Designing an antibody against NAD(P)H-dependent oxidoreductase subunit E

The target is bacterial NAD(P)H-dependent oxidoreductase subunit E, or possibly one domain of it: MPYFSPELTKIIEGFLKRYETKRSSILPILHAVQDEKDWISDQDIDALEKEFGLSVIDVREVMTFYTMYRKSPPKPYRFEICKSISCWLMGANESIEAVKKEIEKAKKEGRELPFEVHGVECLGQCGYAPSTLINKDRHNNVTPEKALALIKEYSAKELPKAAVNCAANLAASQKK

The starting antibody Fv, with heavy (H:) and light (L:) chains each numbered sequentially and target residues left unprefixed, is: VH: EVQLVQSGAEVKKPGASVKVSCKASGYTFTNSATHWVRQAPGQGLEWMGRINPNYGTTNYAQKFQGRVTMTRDTSISTAYMELSRLRSDDTAVYYCARSLMIYWGQGTLVTVSS VL: QSVLTQPPSVSEAPRQRVTISCSGSSSNIGIHYVHWYQQLPGKAPKLLIYYNDMQPAGVSDRFSGSKSGTSASLAISGLQSEDEADYYCAADDYSLNAWVFGGGTKLTVL

Folding the sequences together gives this model.
Amino acid sequence: MPYFSPELTKIIEGFLKRYETKRSSILPILHAVQDEKDWISDQDIDALEKEFGLSVIDVREVMTFYTMYRKSPPKPYRFEICKSISCWLMGANESIEAVKKEIEKAKKEGRELPFEVHGVECLGQCGYAPSTLINKDRHNNVTPEKALALIKEYSAKELPKAAVNCAANLAASQKK
Amino acid sequence: EVQLVQSGAEVKKPGASVKVSCKASGYTFTNSATHWVRQAPGQGLEWMGRINPNYGTTNYAQKFQGRVTMTRDTSISTAYMELSRLRSDDTAVYYCARSLMIYWGQGTLVTVSS
Amino acid sequence: QSVLTQPPSVSEAPRQRVTISCSGSSSNIGIHYVHWYQQLPGKAPKLLIYYNDMQPAGVSDRFSGSKSGTSASLAISGLQSEDEADYYCAADDYSLNAWVFGGGTKLTVL
């Protein structure tokens, strides 16, 4: 039994024919897998090697370099921290690690924070290092302390009272 | 062979909720995301969100955050979209579509009238 | 206000060629692939072109797509009366974390 759907297999084969090497086709193939499955699992990566000969190492390298490829189910907030040389020298790595650590801490406590975290190459604002985006919201000078404060702020927004109380309000109004 | 069959048309009053179902056949339901797209009369297509049926994880368009809930029942290969606090400008045809949006359901008209 | 911008309408004579433009940004068309849908009156949308220029099974080769930078085009050659429809471009958008559609283009075959 093929791992990938017939429709996705046809798309992958189309890209493989278009490029001189299998490595050259990794980008478009990852787009197609993500479009089908919403994110790219370790099983998907293994199957790309097994069924199409795409090296696991090459695929993971591309996924690490390009932030649009999701390695886990998507979250409401995408926390993007610049990891360019300028941002690195201003402590971006520490900020990335602080956010990852907080996400893992919450998971151990049985809470699922609404964030996914990515180091990205350039956000166009290296003069304000460490520069970050949370979805479309830009934040500058994001130290580990500011990053944790942003998580707290956005986690409160992710579960606004209106969203949580919406079904209860409708139920109360329908009783009338 | 691939089919997405949606529940029938609904008429709702403002403030109510609607839940539209989308039953999939002809493919492995858990291997493909399910999208929801609506179209108001005389208007264009508007993406509402998607659900990964395997994990139940969702991604909603910001416009619908807090009003839309997408769920699924993998035992019957069925996706659901529930829209709450309905208002008259929610009157639209609601479509489900398999990922890559190659296959679309027939559409479900939801009319919200005072 | 669609994230992707399309002309509201285009028209052309039978057997001629028409193009429909789709203008986006670096957060959608620039880094993602463009897909094109045909919607006949009263029908669900039908995929015509995916991944900029590829055709799914059963789609006539009279339909072709292209992408350049942050813009894309759908071309329809040998226009027939049954091509009268609304046409939508679509792409994923990285900044919005959402799929986006163009506003649609109504094609009239004169």
């Amino acid at each position: 039994m093929p791992y990938f759907s017939p429709e996705l297999t046809k798309i992958i084969e189309g890209f493989l024919k278009r490029y001189e090497t299998k490595r050259s086709s990794i980008l478009p193939i990852l787009h197609a897998v993500q479009d089908e499955k919403d994110w790219i699992s370790d099983q998907d990566i293994d199957a790309l090697e097994k069924e199409f000969g795409l090296s696991v190492i090459d695929v993971r390298e591309v996924m690490t370099f390009y932030t649009m490829y999701r390695k886990s189910p998507p979250k409401p907030y995408r926390f993007e921290i610049c990891k360019s040389i300028s941002c690195w020298l201003m402590g971006a790595n520490e900020s990335i690690e602080a956010v990852k650590k907080e996400i893992e801490k919450a998971k151990k406590e049985g809470r699922e924070l609404p964030f996914e975290v990515h180091g990205v190459e350039c956000l166009g604002q290296c003069g304000y290092a460490p520069s970050t985006l949370i979805n479309k919201d830009r934040h500058n000078n994001v130290t580990p302390e500011k990053a944790l404060a942003l998580i707290k702020e956005y986690s409160a927004k992710e579960l606004p009272k209106a969203a949580v109380n919406c079904a209860a309000n409708l139920a109360a109004s329908q009783k009338k | 062979e691939v089919q997405l069959v949606q529940s029938g048309a609904e008429v709702k009053k403002p403030g109510a909720s609607v839940k539209v179902s989308c039953k999939a056949s002809g493919y492995t339901f858990t291997n493909s995301a399910t999208h929801w797209v609506r179209q108001a009369p005389g208007q264009g297509l508007e993406w509402m969100g998607r659900i990964n049926p395997n994990y139940g994880t969702t991604n909603y368009a910001q416009k619908f955050q807090g009003r839309v809930t997408m769920t699924r029942d993998t035992s019957i290969s069925t996706a659901y979209m529930e829209l709450s606090r309905l208002r008259s400008d929610d009157t639209a045809v609601y479509y489900c579509a398999r990922s890559l949006m190659i296959y679309w359901g027939q559409g479900t008209l939801v009319t919200v009238s005072s | 206000q669609s994230v992707l911008t399309q002309p509201p309408s285009v028209s052309e004579a039978p057997r001629q060629r028409v193009t429909i433009s789709c203008s986006g940004s670096s957060s959608n068309i620039g880094i993602h692939y463009v897909h094109w849908y045909q919607q006949l009156p009263g029908k669900a949308p039908k995929l015509l072109i995916y991944y900029n220029d590829m055709q799914p099974a059963g789609v006539s080769d009279r339909f072709s797509g292209s992408k350049s930078g942050t813009s894309a085009s759908l071309a329809i050659s040998g226009l027939q009366s049954e091509d009268e429809a609304d046409y939508y471009c679509a792409a994923d958008d990285y900044s919005l974390n959402a799929w986006v559609f163009g506003g649609g283009t109504k094609l009239t075959v004169l």

Every structure and outcome here is a computer model's prediction, and none is a laboratory measurement.

Q: What do L:N52D in CDR-L2 and L:D92R in CDR-L3 do to the starting design?

A: They are predicted to strengthen binding. L:D92 sits near the target's D35, placing two negative charges together, whereas L:R92 forms a salt bridge with it. Position L:52 has no consistent contact before or after. The antibody shifts, giving up a hydrogen bond from H:S32 to E36 but also separating the positive charges of H:R50 and R70. Relief of repulsion is a plausible explanation, though neither mutation is tested alone. This becomes the working design.

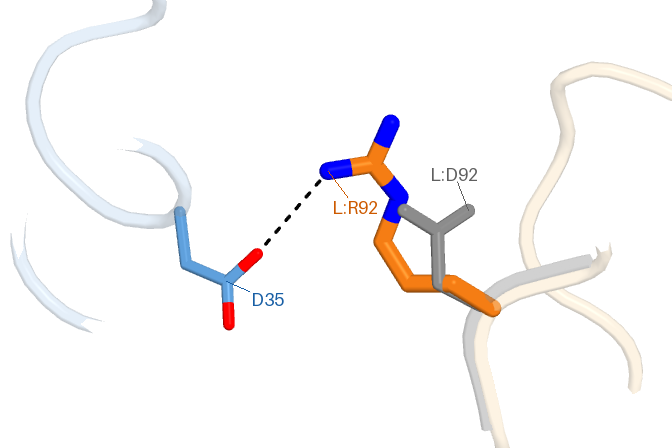
L:D92R beside D35, with the old binder overlaid on the new pose, the old side chain gray, the new one orange and the target residue blue. Throughout, dashed lines are the polar contacts of just the one model drawn; the discussion ignores those that don't recur across predictions.

Q: How does the working design respond to H:N54Y in CDR-H2 and H:Y103N in CDR-H3?

A: It comes out behind in the prediction. H:Y103 both lies against E7 and hydrogen-bonds to it, and the shorter asparagine keeps neither interaction. The tyrosine added at H:54 finds no lasting partner. L:M54 gains contact with I11 as the pose moves, apparently too little to compensate. Both mutations are dropped.

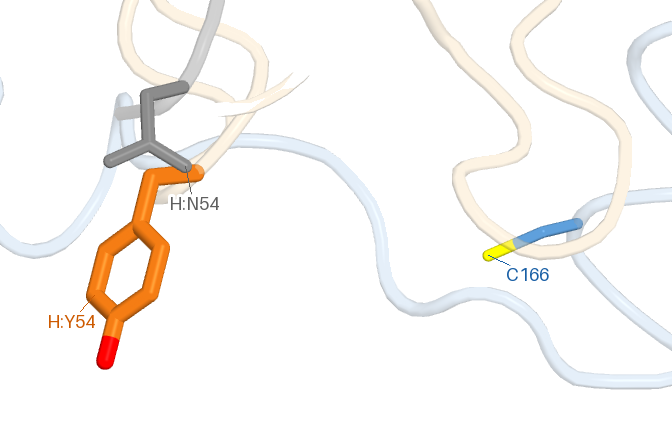
H:N54Y, with the target's C166.

Q: What about H:Y55N in CDR-H2 together with L:Y33R in CDR-L1?

A: This pair is expected to hurt. H:Y55 rests on W39 and P73, while asparagine only grazes W39. L:Y33 covers F15, P28 and H31, ring-shaped side chains that suit an aromatic partner. Arginine trades that packing for a hydrogen bond to Y19 and brings its positive charge near R18. The shifted antibody gains a few heavy-chain contacts but loses others, including the H:R98 salt bridge with E7. The working design stays as it is.

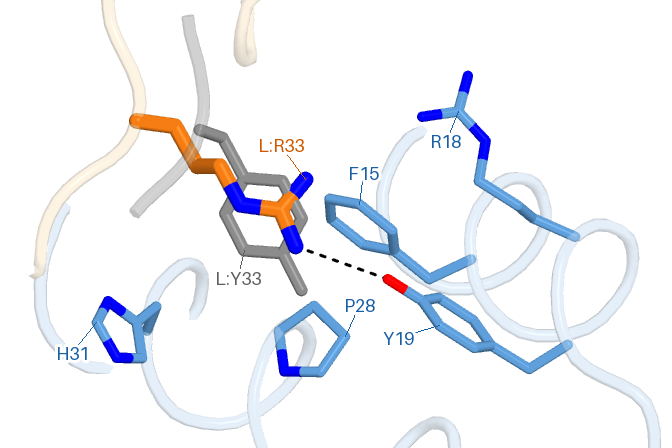
L:Y33R among F15, R18, Y19, P28 and H31.

Q: What follows from H:A33L in CDR-H1 and L:W99S in CDR-L3?

A: The design comes out ahead in the prediction. H:A33 only brushes E36, whereas leucine reaches D38 and makes a backbone-to-backbone hydrogen bond with E36. H:S32 recovers its hydrogen bond to E36 and L:M54 meets I11, although L:H32 loses its hydrogen bond to H31. Neither residue at L:99 holds a contact with the target. The larger side chain at H:33 may seat the loop better, but an indirect effect of removing the tryptophan is also possible. Both mutations join the working design.

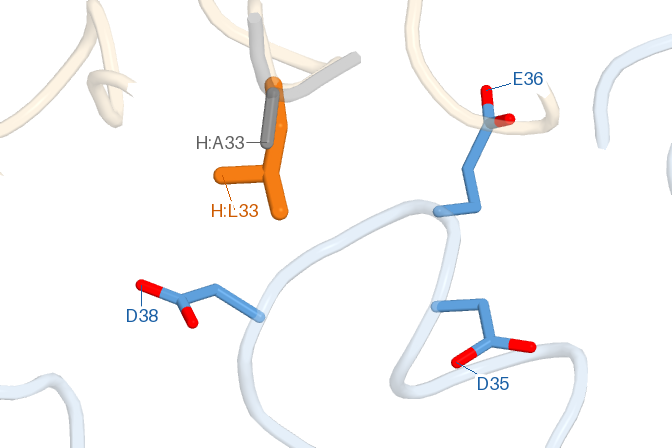
H:A33L near D35, E36 and D38.

Q: How do H:Y103T and L:Y33N fare?

A: They are predicted to weaken binding greatly. Threonine at H:103 loses the tyrosine's hold on E7. Asparagine at L:33 gives up packing against P28 and H31, keeping just a faint touch on H31, and the pose changes. Shrinking two aromatic residues at once probably removes support from separate parts of the interface. Neither mutation is kept.

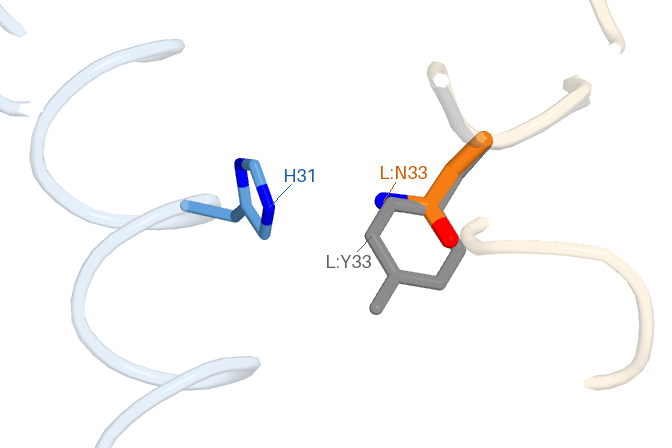
L:Y33N beside H31, with the old binder overlaid on the new pose.

Q: What is the effect of H:Y55T with L:A98S in CDR-L3?

A: The pair is predicted to be harmless, with no clear gain either. Threonine gives up the tyrosine's contact with P73 and only skims A162, while L:98 has no regular target partner in either form. The P73 contact therefore seems dispensable, which suggests that L:Y33R was the costlier partner of H:Y55N earlier. The working design is unchanged.

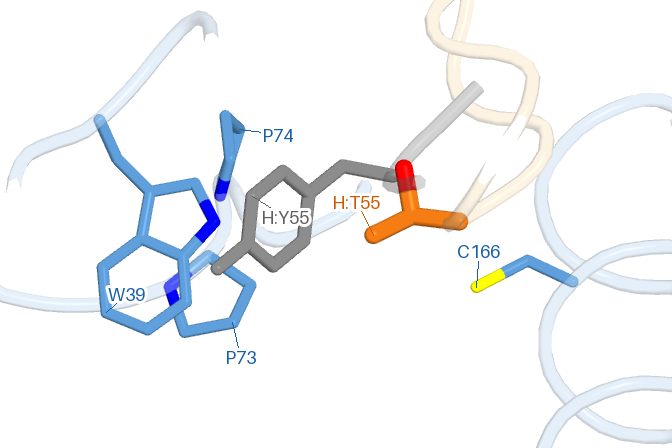
H:Y55T, with W39, P73, P74 and C166.

Q: And H:N31G in CDR-H1 combined with L:H32F in CDR-L1?

A: These are expected to help. L:H32 has only a glancing contact with the target's H31, but phenylalanine settles against it as the pose adjusts. A larger, nonpolar ring may suit the face of that histidine. At H:31, asparagine and glycine alike make only marginal contact with E36 and K37. The new packing is the visible gain, though glycine could also contribute by letting its loop bend differently. Both are carried into the working design.

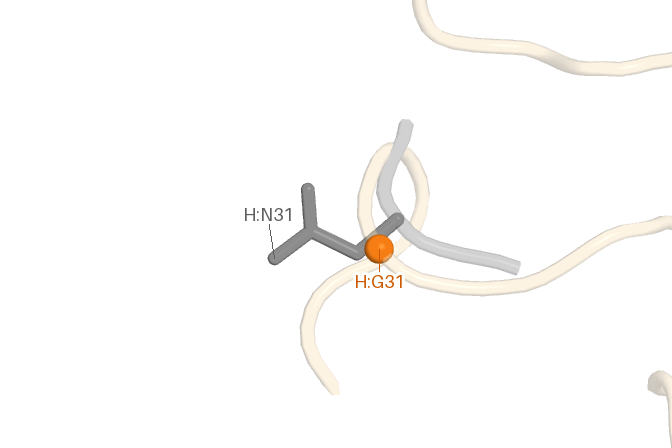
H:N31G, with no target residue near enough to be drawn.

Q: What happens with H:Y55I and, in CDR-L2, L:Y51H?

A: The design falls far behind in the prediction, and the model cannot place the antibody reliably, so the new contacts are unknown. In the working design, L:Y51 lies against I11, F15 and A32 and hydrogen-bonds to D35, pairing a ring for the hydrophobic patch with a hydroxyl for the neighboring acid. Histidine is smaller and more polar. Since H:Y55 tolerates threonine, the loss of L:Y51 is the likelier cause. Both mutations are discarded.

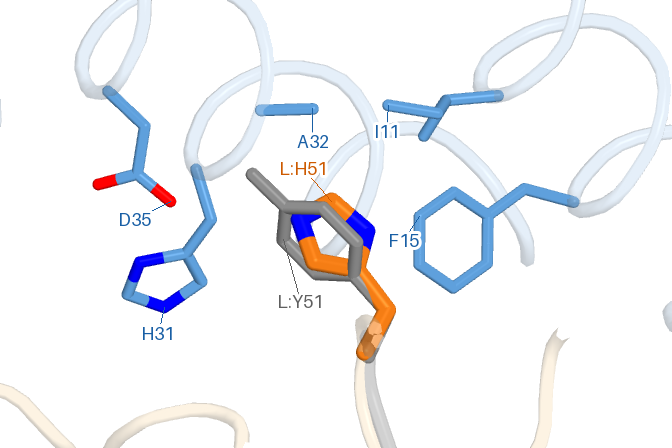
L:Y51H among I11, F15, H31, A32 and D35, with the variant overlaid on the earlier design's pose.

Q: Where do H:Y103L and the framework mutation L:Y50L leave the design?

A: They are predicted to be very harmful. Leucine at L:50 still contacts I11, as the tyrosine does, but leucine at H:103 has no hydroxyl to offer E7 and does not stay against it. The pose moves, and H:S99 loses its hydrogen bond to the E36 backbone. Hydrophobic bulk alone seems unable to replace H:Y103, though L:Y50L may share the cost. The working design stands.

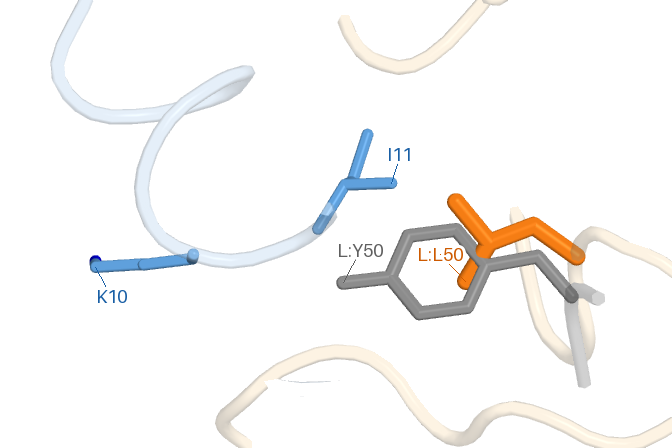
L:Y50L beside K10 and I11.

Q: What comes of H:Y103R with L:I31N in CDR-L1?

A: Predicted binding weakens. Arginine could in principle pair with E7, yet it forms no stable contact here. Asparagine at L:31 loses the isoleucine's hydrophobic contact with M68. In the altered pose L:A57 reaches K10, but H:L100 leaves I11 and E36, and H:S99 loses its bond to the E36 backbone. An opposite charge appears to be of little use without the geometry to engage it. These mutations are set aside.

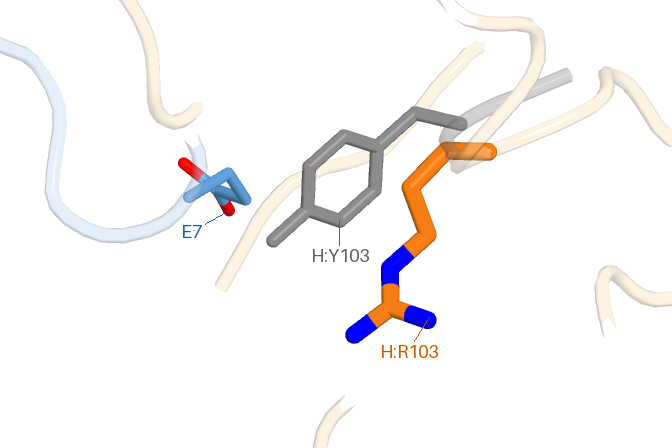
H:Y103R, with the target's E7.

Q: How does the design take H:L100V and H:I102K, both in CDR-H3?

A: They are expected to hurt a great deal. H:L100 spans I11, D35 and E36, while the shorter valine scarcely reaches D35. H:I102 lies against E7, and lysine makes only a slight contact, with no salt bridge. As the antibody shifts, H:S99 leaves E36 and bonds to the D35 backbone. This loop probably depends on a close fit that the replacements cannot supply, and neither is retained.

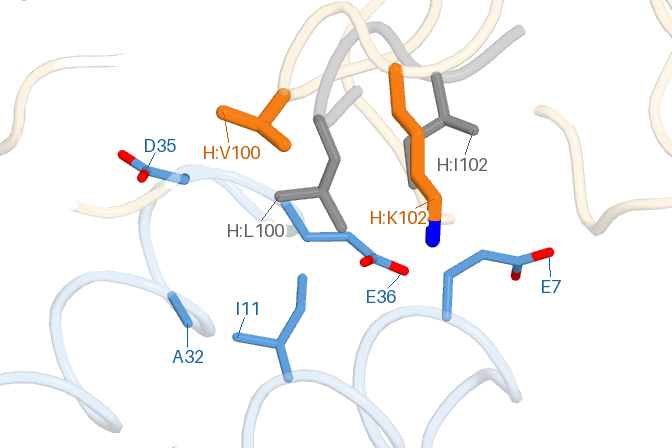
H:L100V and H:I102K, with E7, I11, A32, D35 and E36.

Q: What do H:S32T in CDR-H1 and H:G56S in CDR-H2 bring?

A: They leave the prediction about level. H:S32 hydrogen-bonds to E36, while threonine bonds to that residue's backbone and also nestles against it. The pose shifts, H:L33 loses its backbone bond with E36, and H:S99 switches from the backbone of E36 to that of D35. Position H:56 remains without a consistent partner. The gains and losses seem to cancel, and the working design is kept.

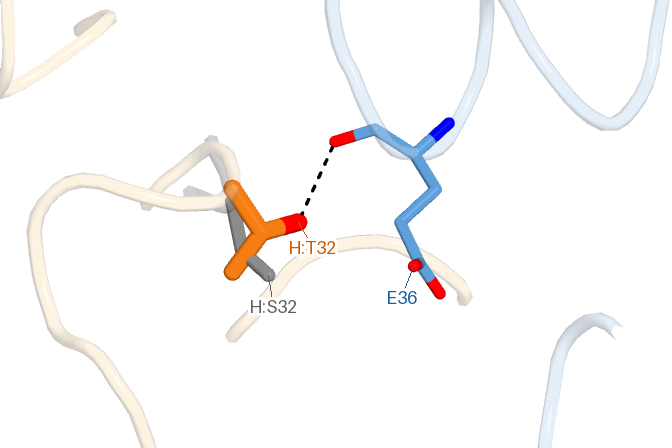
H:S32T beside E36, with the old binder overlaid on the new pose.

Q: What is the result of H:R50L in CDR-H2 with L:Y51R?

A: A large loss of binding is predicted, and no dependable placement emerges from which to read new contacts. Leucine cannot reproduce the salt bridge between H:R50 and D38. Arginine at L:51 might suit D35, but would bring a charge to the hydrophobic patch of I11, F15 and A32. Either change could be responsible, and both are dropped.

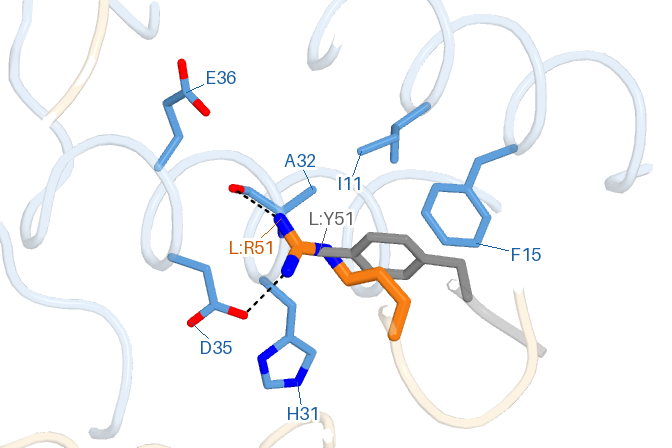
L:Y51R, with I11, F15, H31, A32, D35 and E36.

Q: How do H:I102M and L:I31V compare with the working design?

A: They come out behind in the prediction. Methionine preserves the contact with E7, but valine, one carbon shorter than isoleucine, loses M68 and only grazes H31. The pose shifts, costing H:S99 its bond to the E36 backbone and H:L100 its contact with E36. Even conservative mutations can apparently unsettle the fit, so neither is adopted.

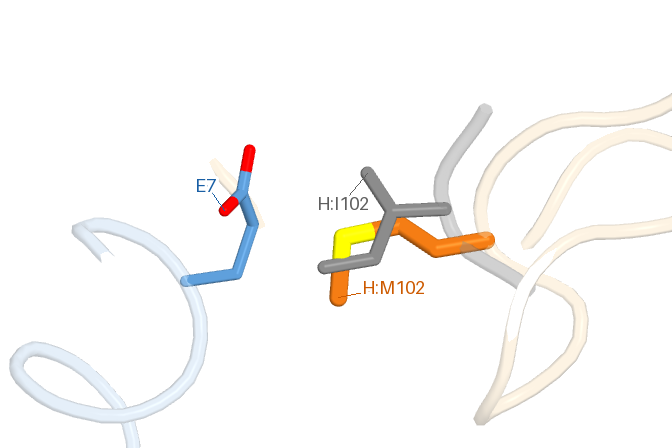
H:I102M beside E7.

The best design overall carries H:N31G, H:A33L, L:H32F, L:N52D, L:D92R and L:W99S. It comes out far ahead of the start in the prediction, with moderate confidence in the modelled interface.

Its sequences are: VH: EVQLVQSGAEVKKPGASVKVSCKASGYTFTGSLTHWVRQAPGQGLEWMGRINPNYGTTNYAQKFQGRVTMTRDTSISTAYMELSRLRSDDTAVYYCARSLMIYWGQGTLVTVSS VL: QSVLTQPPSVSEAPRQRVTISCSGSSSNIGIFYVHWYQQLPGKAPKLLIYYDDMQPAGVSDRFSGSKSGTSASLAISGLQSEDEADYYCAARDYSLNASVFGGGTKLTVL

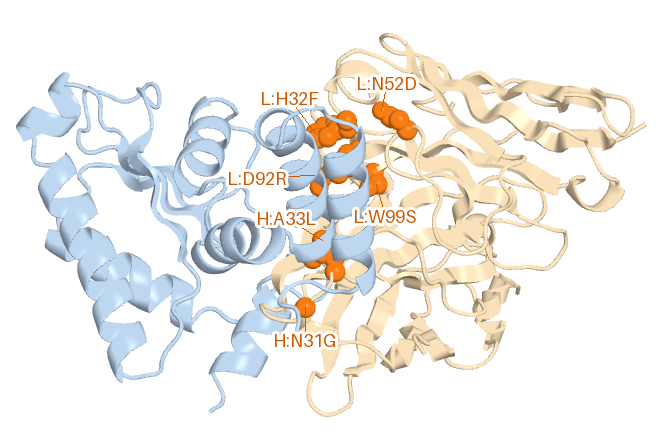
The whole final complex, with the target pale blue, the binder pale orange and the side chains that differ from the start as orange spheres.

On this target, the predictions favor aromatic residues against the helical surface: L:Y51 over I11, F15 and A32 with its hydrogen bond to D35, L:Y33 over P28 and H31, L:F32 against H31, and H:Y103 at E7. Every design replacing one of those three tyrosines falls behind, though always with a second mutation present. The predictions also favor aliphatic side chains long enough to reach their partners, with H:L100 at I11, D35 and E36, H:I102 at E7, H:L33 at D38 and L:I31 at M68.

Charged and polar partners complete the modelled interface. H:R98 pairs with E7 and E36, H:R50 with D38, and L:D53 with R18, while H:S32 and H:S99 hydrogen-bond to E36. The salt bridge from L:R92 is not among the final contacts, so removing the acid there may matter more than adding the base. The predictions argue against like charges near D35 or R18, against shortening the side chains that form the close fit, and against trading that fit for a charge merely because an opposite one lies nearby.